An aspartate projects from a loop at one edge of our site, a charged landmark beside a stretch of leucines, valines and prolines. The target is a CheW-like domain-containing protein, and the binder is a 92-residue helical minibinder. All structures and binding effects here are computed, not measured.

Target: MDLPFAFDAYAERAPAPSGLRALLLVVRGDRYAVRLERVRVVLSQPVITRLPDAAGALLGVTNVRGEVVPVVDTGAVLGVGPLRVAATAAVVDTARGPLALAGGDDPSSVVLDEAVGESDLPLGLVRHRTGDGVATLLDLDALAAVITGAAG

Starting binder: DILKFSEEFLKSIKNLKNKRIMRSLLFAFQVYVHQLRNRYLEGGSPKDKRIYRKALREFKKKIKKLLEENGTLDDEIEDFFDSLFDEALKEI

A model of the two together, with the target as the first chain:
């Protein structure tokens, strides 16, 4: 079965409007942002059901209000090295379904101010100024395509 | 572990006629199968490949049975699973 929507890279080139609220995810020093409208919930100490022979980025699945949501190691999926921790998980919406981005650091809220350029970070979109530095908008739909093997 | 996974996993899967819940499940399956396939393509031993192959066949069988029992295994969903698992078992 094809997922109902394949949201490819053309739609992700537009910067977010300034003043938008986002969740800041710091991953091995890289400052990624996820727009809060794409964030369902941030789980503390998520209960993760392991899958047989799961490897690499996939830590398992968790139940989020009845939905089975894959939980991934955010460092592994971004290609910057596994964090091997799941103290928190940001549950985000992607074009393919909900995805839990596990990490160890407390995520924080930021406001995305003006766009300041295109990102050179993995799976990054435009960079935005925030009150305490620059954050790169994370391409959630490209990430979902990579972890399913659809980014061909 | 496969038997334990199946019981806990099945207990968490409810309301499969809800299309949002079904779509989330299918996405989770796509992620799982792709990550496992990558594991075996990156230096898996013949023993690991046999374990992988057995695990996938058992997983497919149990998931199809679950969907069938819930009345949600239509032609489109069955085609999705057949294609997903056939590709995952190809070249292994």
């Amino acid at each position: 079965m094809d997922l109902p929507f394949a949201f490819d890279a053309y739609a992700e080139r537009a910067p977010a409007p300034s003043g938008l609220r986002a969740l800041l995810l710091v991953v091995r020093g890289d400052r990624y942002a996820v727009r809060l409208e794409r964030v369902r919930v941030v789980l503390s100490q998520p209960v993760i059901t392991r899958l047989p022979d799961a490897a690499g980025a996939l830590l398992g699945v968790t139940n989020v209000r009845g939905e089975v949501v894959p939980v991934v190691d955010t460092g592994a999926v971004l290609g910057v090295g596994p964090l091997r921790v799941a103290a928190t998980a940001a549950v985000v919406d992607t074009a393919r379904g909900p995805l839990a981005l596990a990490g160890g650091d407390d995520p924080s809220s930021v406001v995305l101010d003006e766009a300041v350029g295109e990102s050179d970070l993995p799976l990054g979109l435009v960079r935005h100024r925030t009150g305490d530095g620059v954050a790169t908008l994370l391409d959630l739909d490209a990430l979902a395509a990579v972890i399913t093997g659809a980014a061909g | 572990d496969i038997l334990k996974f199946s019981e806990e996993f099945l207990k968490s899967i409810k309301n499969l006629k809800n299309k949002r819940i079904m779509r989330s499940l299918l996405f989770a399956f796509q992620v799982y199968v792709h990550q496992l396939r990558n594991r075996y393509l990156e230096g898996g031993s013949p023993k690991d490949k046999r374990i992988y192959r057995k695990a996938l066949r058992e997983f497919k069988k149990k998931i199809k049975k679950l969907l069938e029992e819930n009345g949600t295994l239509d032609d489109e969903i069955e085609d999705f699973f057949d294609s997903l698992f056939d590709e995952a078992l190809k070249e292994i």

The binder's second helix lies across the site, from the target's Glu67, past Pro70 and Leu58, to that aspartate, Asp53. Its first helix runs alongside. This starting design is the current lead.

Against it, the Arg20Val/Ala28Arg/Arg39Gly variant loses heavily on predicted affinity. No reliable pose emerges, so only the old contacts offer clues. Arg20 forms a salt bridge with the target's Glu67, Arg39 hydrogen-bonds to the backbone of the target's Asp53, and little Ala28 sits against its Pro70, where arginine probably lacks room.

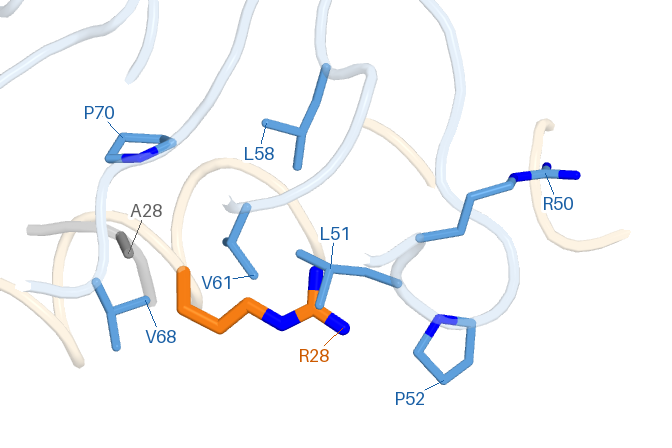
Ala28Arg laid onto the earlier pose near the target's Leu58, Val68 and Pro70, with the old side chain gray, the new one orange and target residues blue. Throughout, dashed lines are the polar contacts of just the one model drawn; the description keeps to bonds found in a majority of the models.

In the Leu3Phe/Gln35Phe/Ala55Ile variant, predicted recognition improves over the current lead. Phe35 trades glutamine's hydrogen bond to the target's Ile147 backbone for nonpolar contact with Ala57, Leu58 and Ile147, a natural setting for a ring. Phe3 and third-helix Ile55 newly reach the target's Pro52 and Asp53, respectively. Any of these could contribute, and all three carry forward.

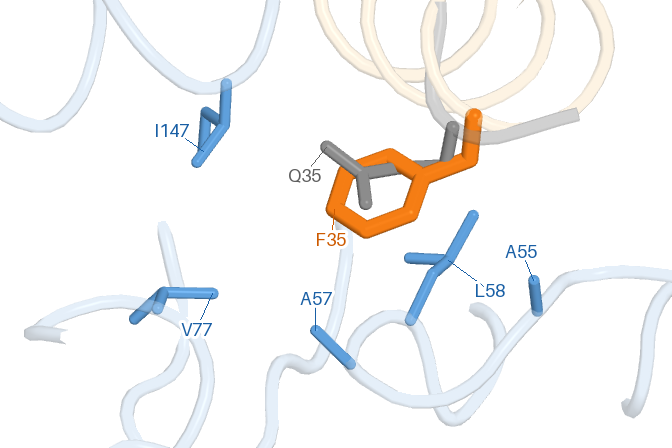
Gln35Phe beside the target's Ala57, Leu58 and Ile147.

The Phe35Leu/Ile55Pro variant seems, in the model, to bind far less strongly than this new lead. Leu35 falls short of the target's Ile147, and Pro55 loses its Asp53. Proline also lacks the backbone NH that a helix needs, so it may disturb the binder's fold.

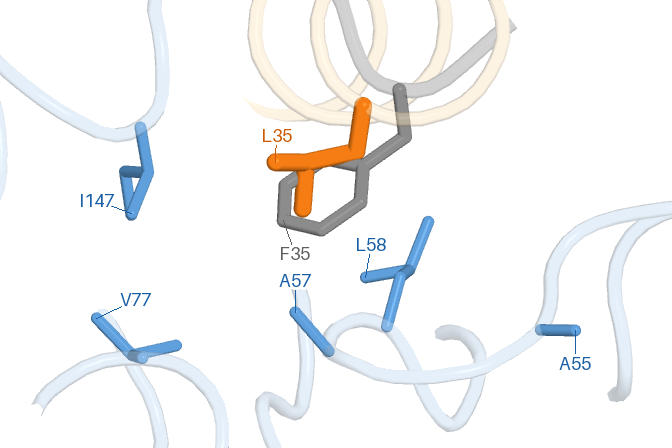
Phe35Leu with the target's Ala57, Leu58 and Ile147.

Against the current lead, Phe5Lys/His34Phe roughly ties on predicted affinity. Position 5 only grazes the target's Thr49 either way. Phe34 keeps histidine's contacts with the target's Ile147, Thr148 and Gly149 but cannot hydrogen-bond to the Val146 backbone, suggesting that this bond is dispensable. The lead stays.

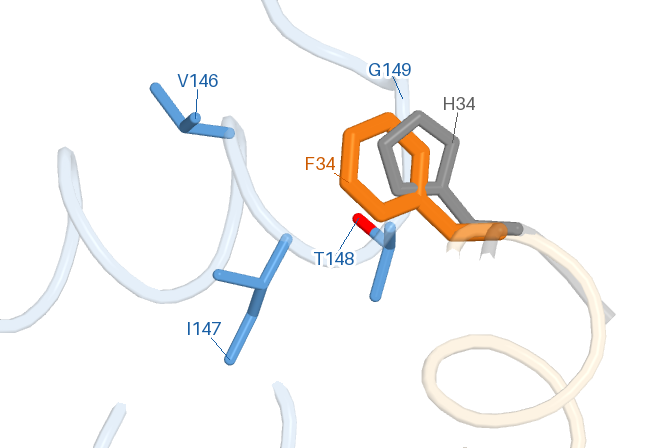
His34Phe next to the target's Val146 through Gly149.

With Arg23Phe/Ala28Thr/Arg39Lys, predicted recognition is poorer than in the current lead. Phe23 rests against the target's Arg96 and Gly97 but gives up a hydrogen bond to the Ala95 backbone. Thr28 shifts from the target's Pro70 to a hydrogen bond with the Val68 backbone, while Lys39 gains a salt bridge to its Asp53 and loses contact with its Ala55. The new interactions apparently don't repay the old.

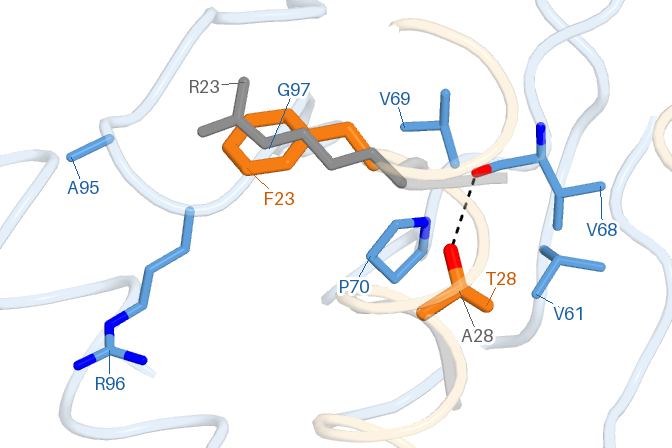
Ala28Thr and Arg23Phe near the target's Val68, Pro70, Ala95 and Arg96.

The Glu8Leu/Ser12Ile/Ile55Val variant is modelled to bind about as strongly as the current lead, which stays. Leu8 and Ile12 abandon the first helix's hydrogen bonds to the target's Asn63 and Gly66, while Val55 touches its Pro52 and Asp53. Those bonds may be worth little, or new third-helix contacts may compensate.

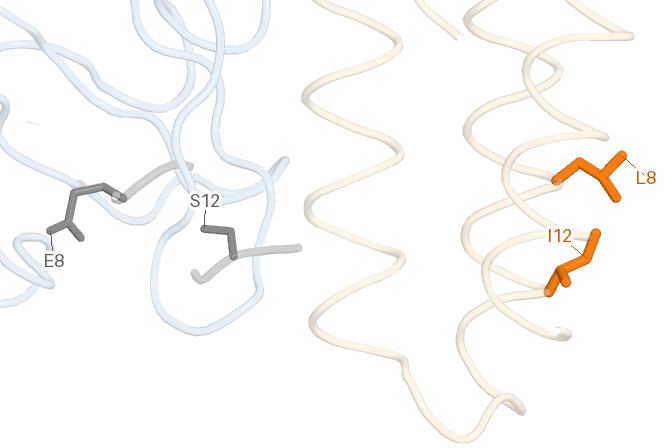
Ser12Ile and Glu8Leu, with the old binder laid onto the new pose and no target residue close enough to draw.

Against the current lead, Ile2Val/Ser12His/Phe27Val loses badly on predicted affinity. Phe27 spans the target's Pro70, Arg96, Gly97, Pro98, Ala144 and Thr148, whereas valine reaches only Pro70, Arg96 and Gly97. Val2 also lets go of the target's Pro52, and His12 merely brushes its Asn63. Since position 12 has already tolerated losing its hydrogen bonds, the missing ring is a likely suspect.

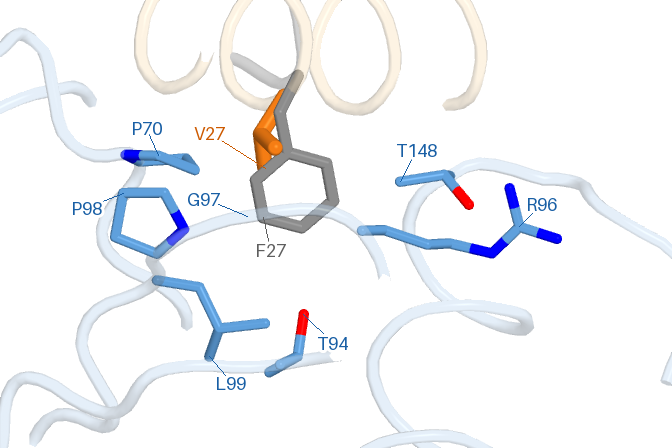
Phe27Val among the target's Pro70, Arg96, Pro98 and Thr148.

In the Ile21Val/Tyr32Ala/Phe35Leu variant, computed recognition falls below the current lead's. Tyr32 covers the target's Leu51, Pro52, Ala54 and Leu58 and hydrogen-bonds to the Pro52 backbone, and alanine keeps almost none of this. Val21 loosens contact with the target's Gly66. Leu35 retains phenylalanine's partners this time, which points toward the lost tyrosine.

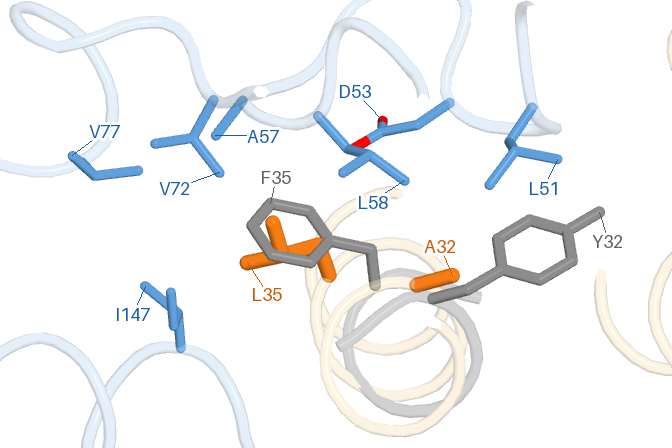
Phe35Leu and Tyr32Ala near the target's Leu51, Leu58 and Ile147.

Arg23Ser/Phe27Tyr/Tyr40Lys is expected to bind much less strongly than the current lead. Short Ser23 loses the target's Ala95 backbone. Tyr27 keeps most of phenylalanine's neighbours but not the target's Ala144, perhaps because its hydroxyl fits poorly. Lys40 swaps tyrosine's hydrogen bond to the target's Asp53 for a salt bridge, which fails to rescue the design.

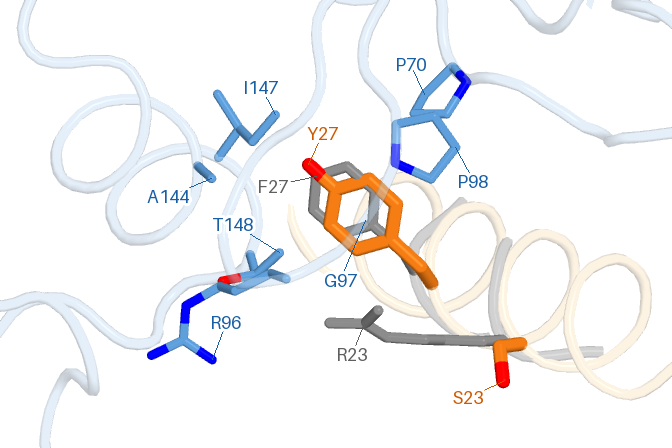
Phe27Tyr and Arg23Ser with the target's Pro70, Arg96, Pro98 and Ala144.

Against the current lead, Glu8Asp/Phe35Met comes out about even on predicted affinity, and the lead stays. Asp8 preserves glutamate's contacts with the target's Asn63. Met35 loses the target's Leu58 but still bridges Ala57 and Ile147, so a long, flexible nonpolar chain seems able to replace the ring.

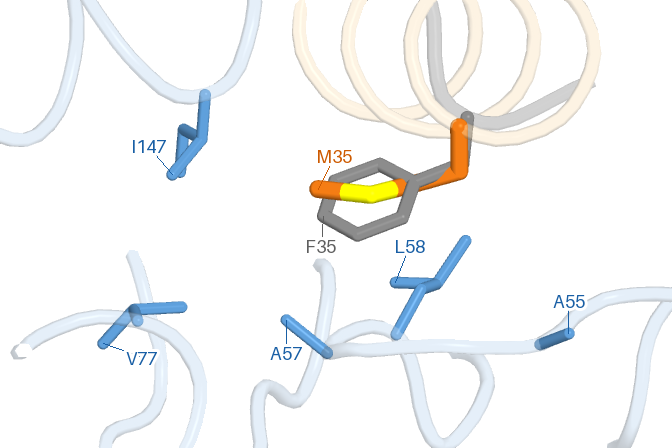
Phe35Met beside the target's Ala57, Leu58 and Ile147.

In the Arg23Met/Tyr40Ile variant, modelled recognition is weaker than in the current lead. Both positions lose steady contact with the target. Its Ala95 backbone and Asp53 each had a hydrogen-bond partner here, a role neither nonpolar replacement can fill.

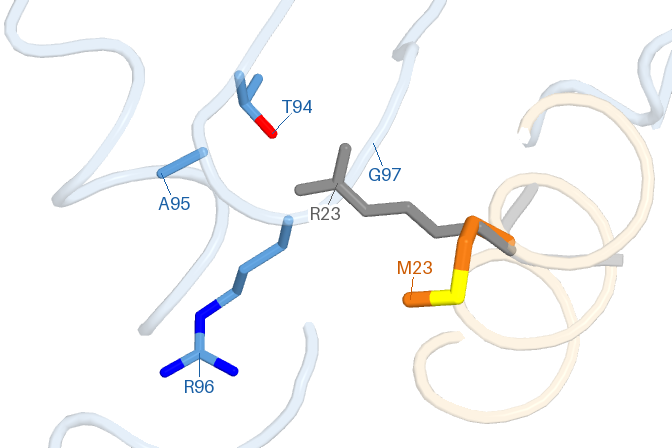
Arg23Met near the target's Thr94 through Gly97.

The Ser12Met/Arg23Glu/Phe27Gln variant appears, by prediction, to bind less strongly than the current lead. Met12 exchanges hydrogen bonds for packing against the target's Asn63 and Val68. Glu23 cannot donate arginine's bond to the target's Ala95, and polar Gln27 only skims the Arg96 to Pro98 stretch that phenylalanine covers.

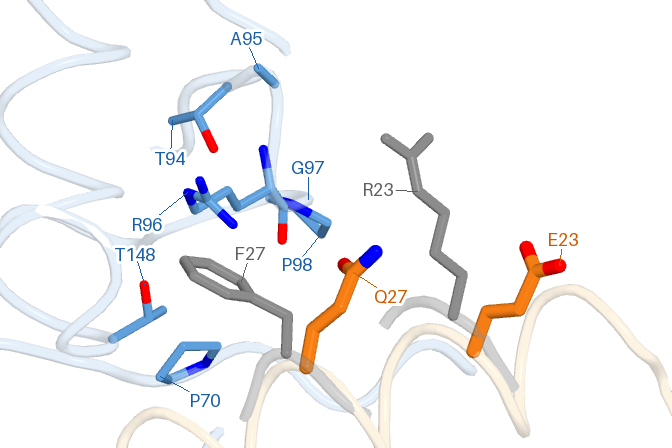
Phe27Gln and Arg23Glu with the target's Pro70, Ala95, Arg96 and Pro98.

Against the current lead, Arg23Trp/Tyr32Ala loses by a wide margin on predicted affinity. Trp23, for all its bulk, finds no steady partner, and Ala32 again leaves the target's Leu51 and Leu58 nearly untouched. Removing backbone hydrogen bonds at two separate places, along with the tyrosine ring, plausibly explains the drop.

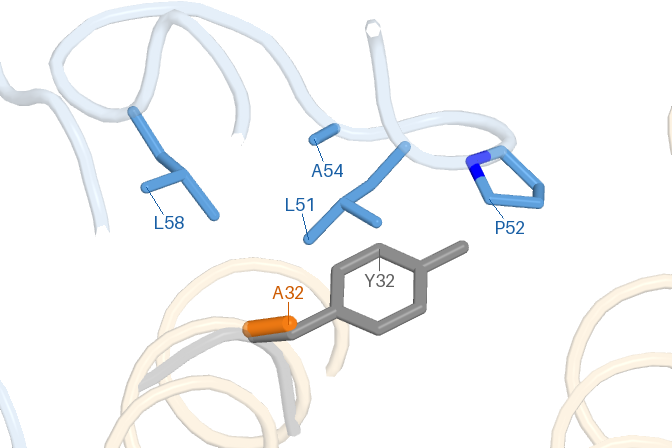
Tyr32Ala facing the target's Leu51, Pro52, Ala54 and Leu58.

With Glu8Phe/Arg20Lys/Leu25Gln, predicted recognition is poorer than in the current lead. Phe8 loses the target's Asn63, and Lys20, though still positive, fails to keep the salt bridge to its Glu67. Gln25 adds a hydrogen bond to the target's Val68 backbone, but puts a polar group where leucine met that valine, which may cost more than it earns.

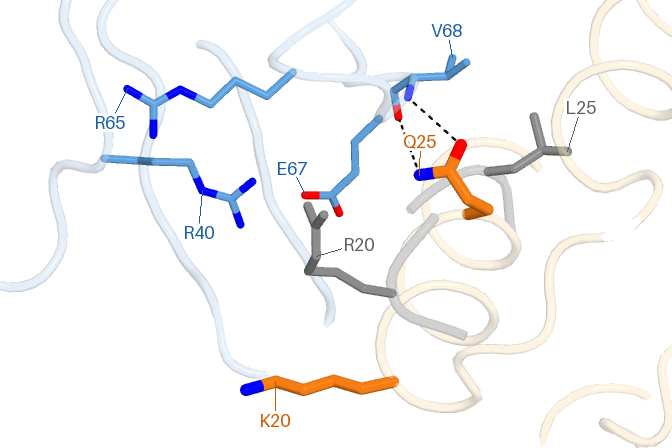
Leu25Gln and Arg20Lys near the target's Arg40, Glu67 and Val68.

The Ser6Met/Phe9Tyr variant is modelled to bind more strongly than the current lead. Tyr9 keeps phenylalanine's contact with the target's Val68, extends to Asn63 and Gly66, and hydrogen-bonds to the Gly66 backbone. Met6 drops serine's bond to the target's Thr49, which the binder's Ile2 and Phe5 now lie against, while Phe3 leaves the target's Pro52. The added hydroxyl is an appealing explanation, though neither mutation is tested alone. Both carry forward.

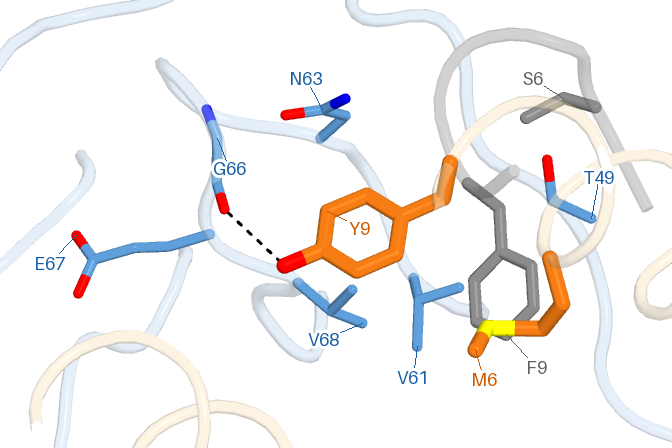
Phe9Tyr and Ser6Met with the target's Thr49, Asn63, Gly66 and Val68.

That makes Leu3Phe/Ser6Met/Phe9Tyr/Gln35Phe/Ala55Ile the best design overall, with a confidently modelled interface and predicted binding far better than the start's.

Final binder: DIFKFMEEYLKSIKNLKNKRIMRSLLFAFQVYVHFLRNRYLEGGSPKDKRIYRKILREFKKKIKKLLEENGTLDDEIEDFFDSLFDEALKEI

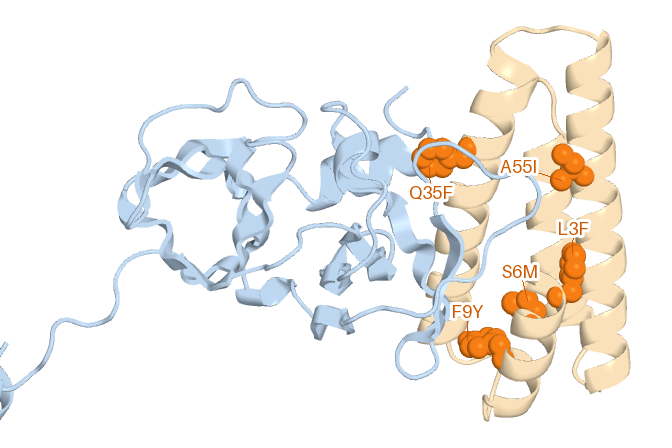
The final complex, with the target pale blue, the binder pale orange and side chains that differ from the start as orange spheres.

For this target, the predictions favor a helix with large nonpolar side chains at its centre and hydrogen-bond donors toward its ends. Since mutations always come in groups, each preference is an inference. The binder's Phe27 fills the space between the target's Pro70, Pro98 and Thr148, and its Tyr32 covers the loop around Pro52. Position 35 suits phenylalanine or methionine spanning the target's Ala57 and Ile147, position 28 a small alanine against Pro70, and position 25 leucine against Val68.

Around that core, the predictions favor binder arginines at 20, 23 and 39, facing the target's Glu67, Ala95 backbone and Asp53, respectively. They also favor tyrosines at 40, for the target's Asp53, and at 9, for its Gly66 backbone. Binder positions 8, 12 and 34 look more forgiving. The changes to avoid are shrinking the rings at 27 and 32, adding polarity at 27, crowding 28, replacing Arg23 and putting proline into the third helix.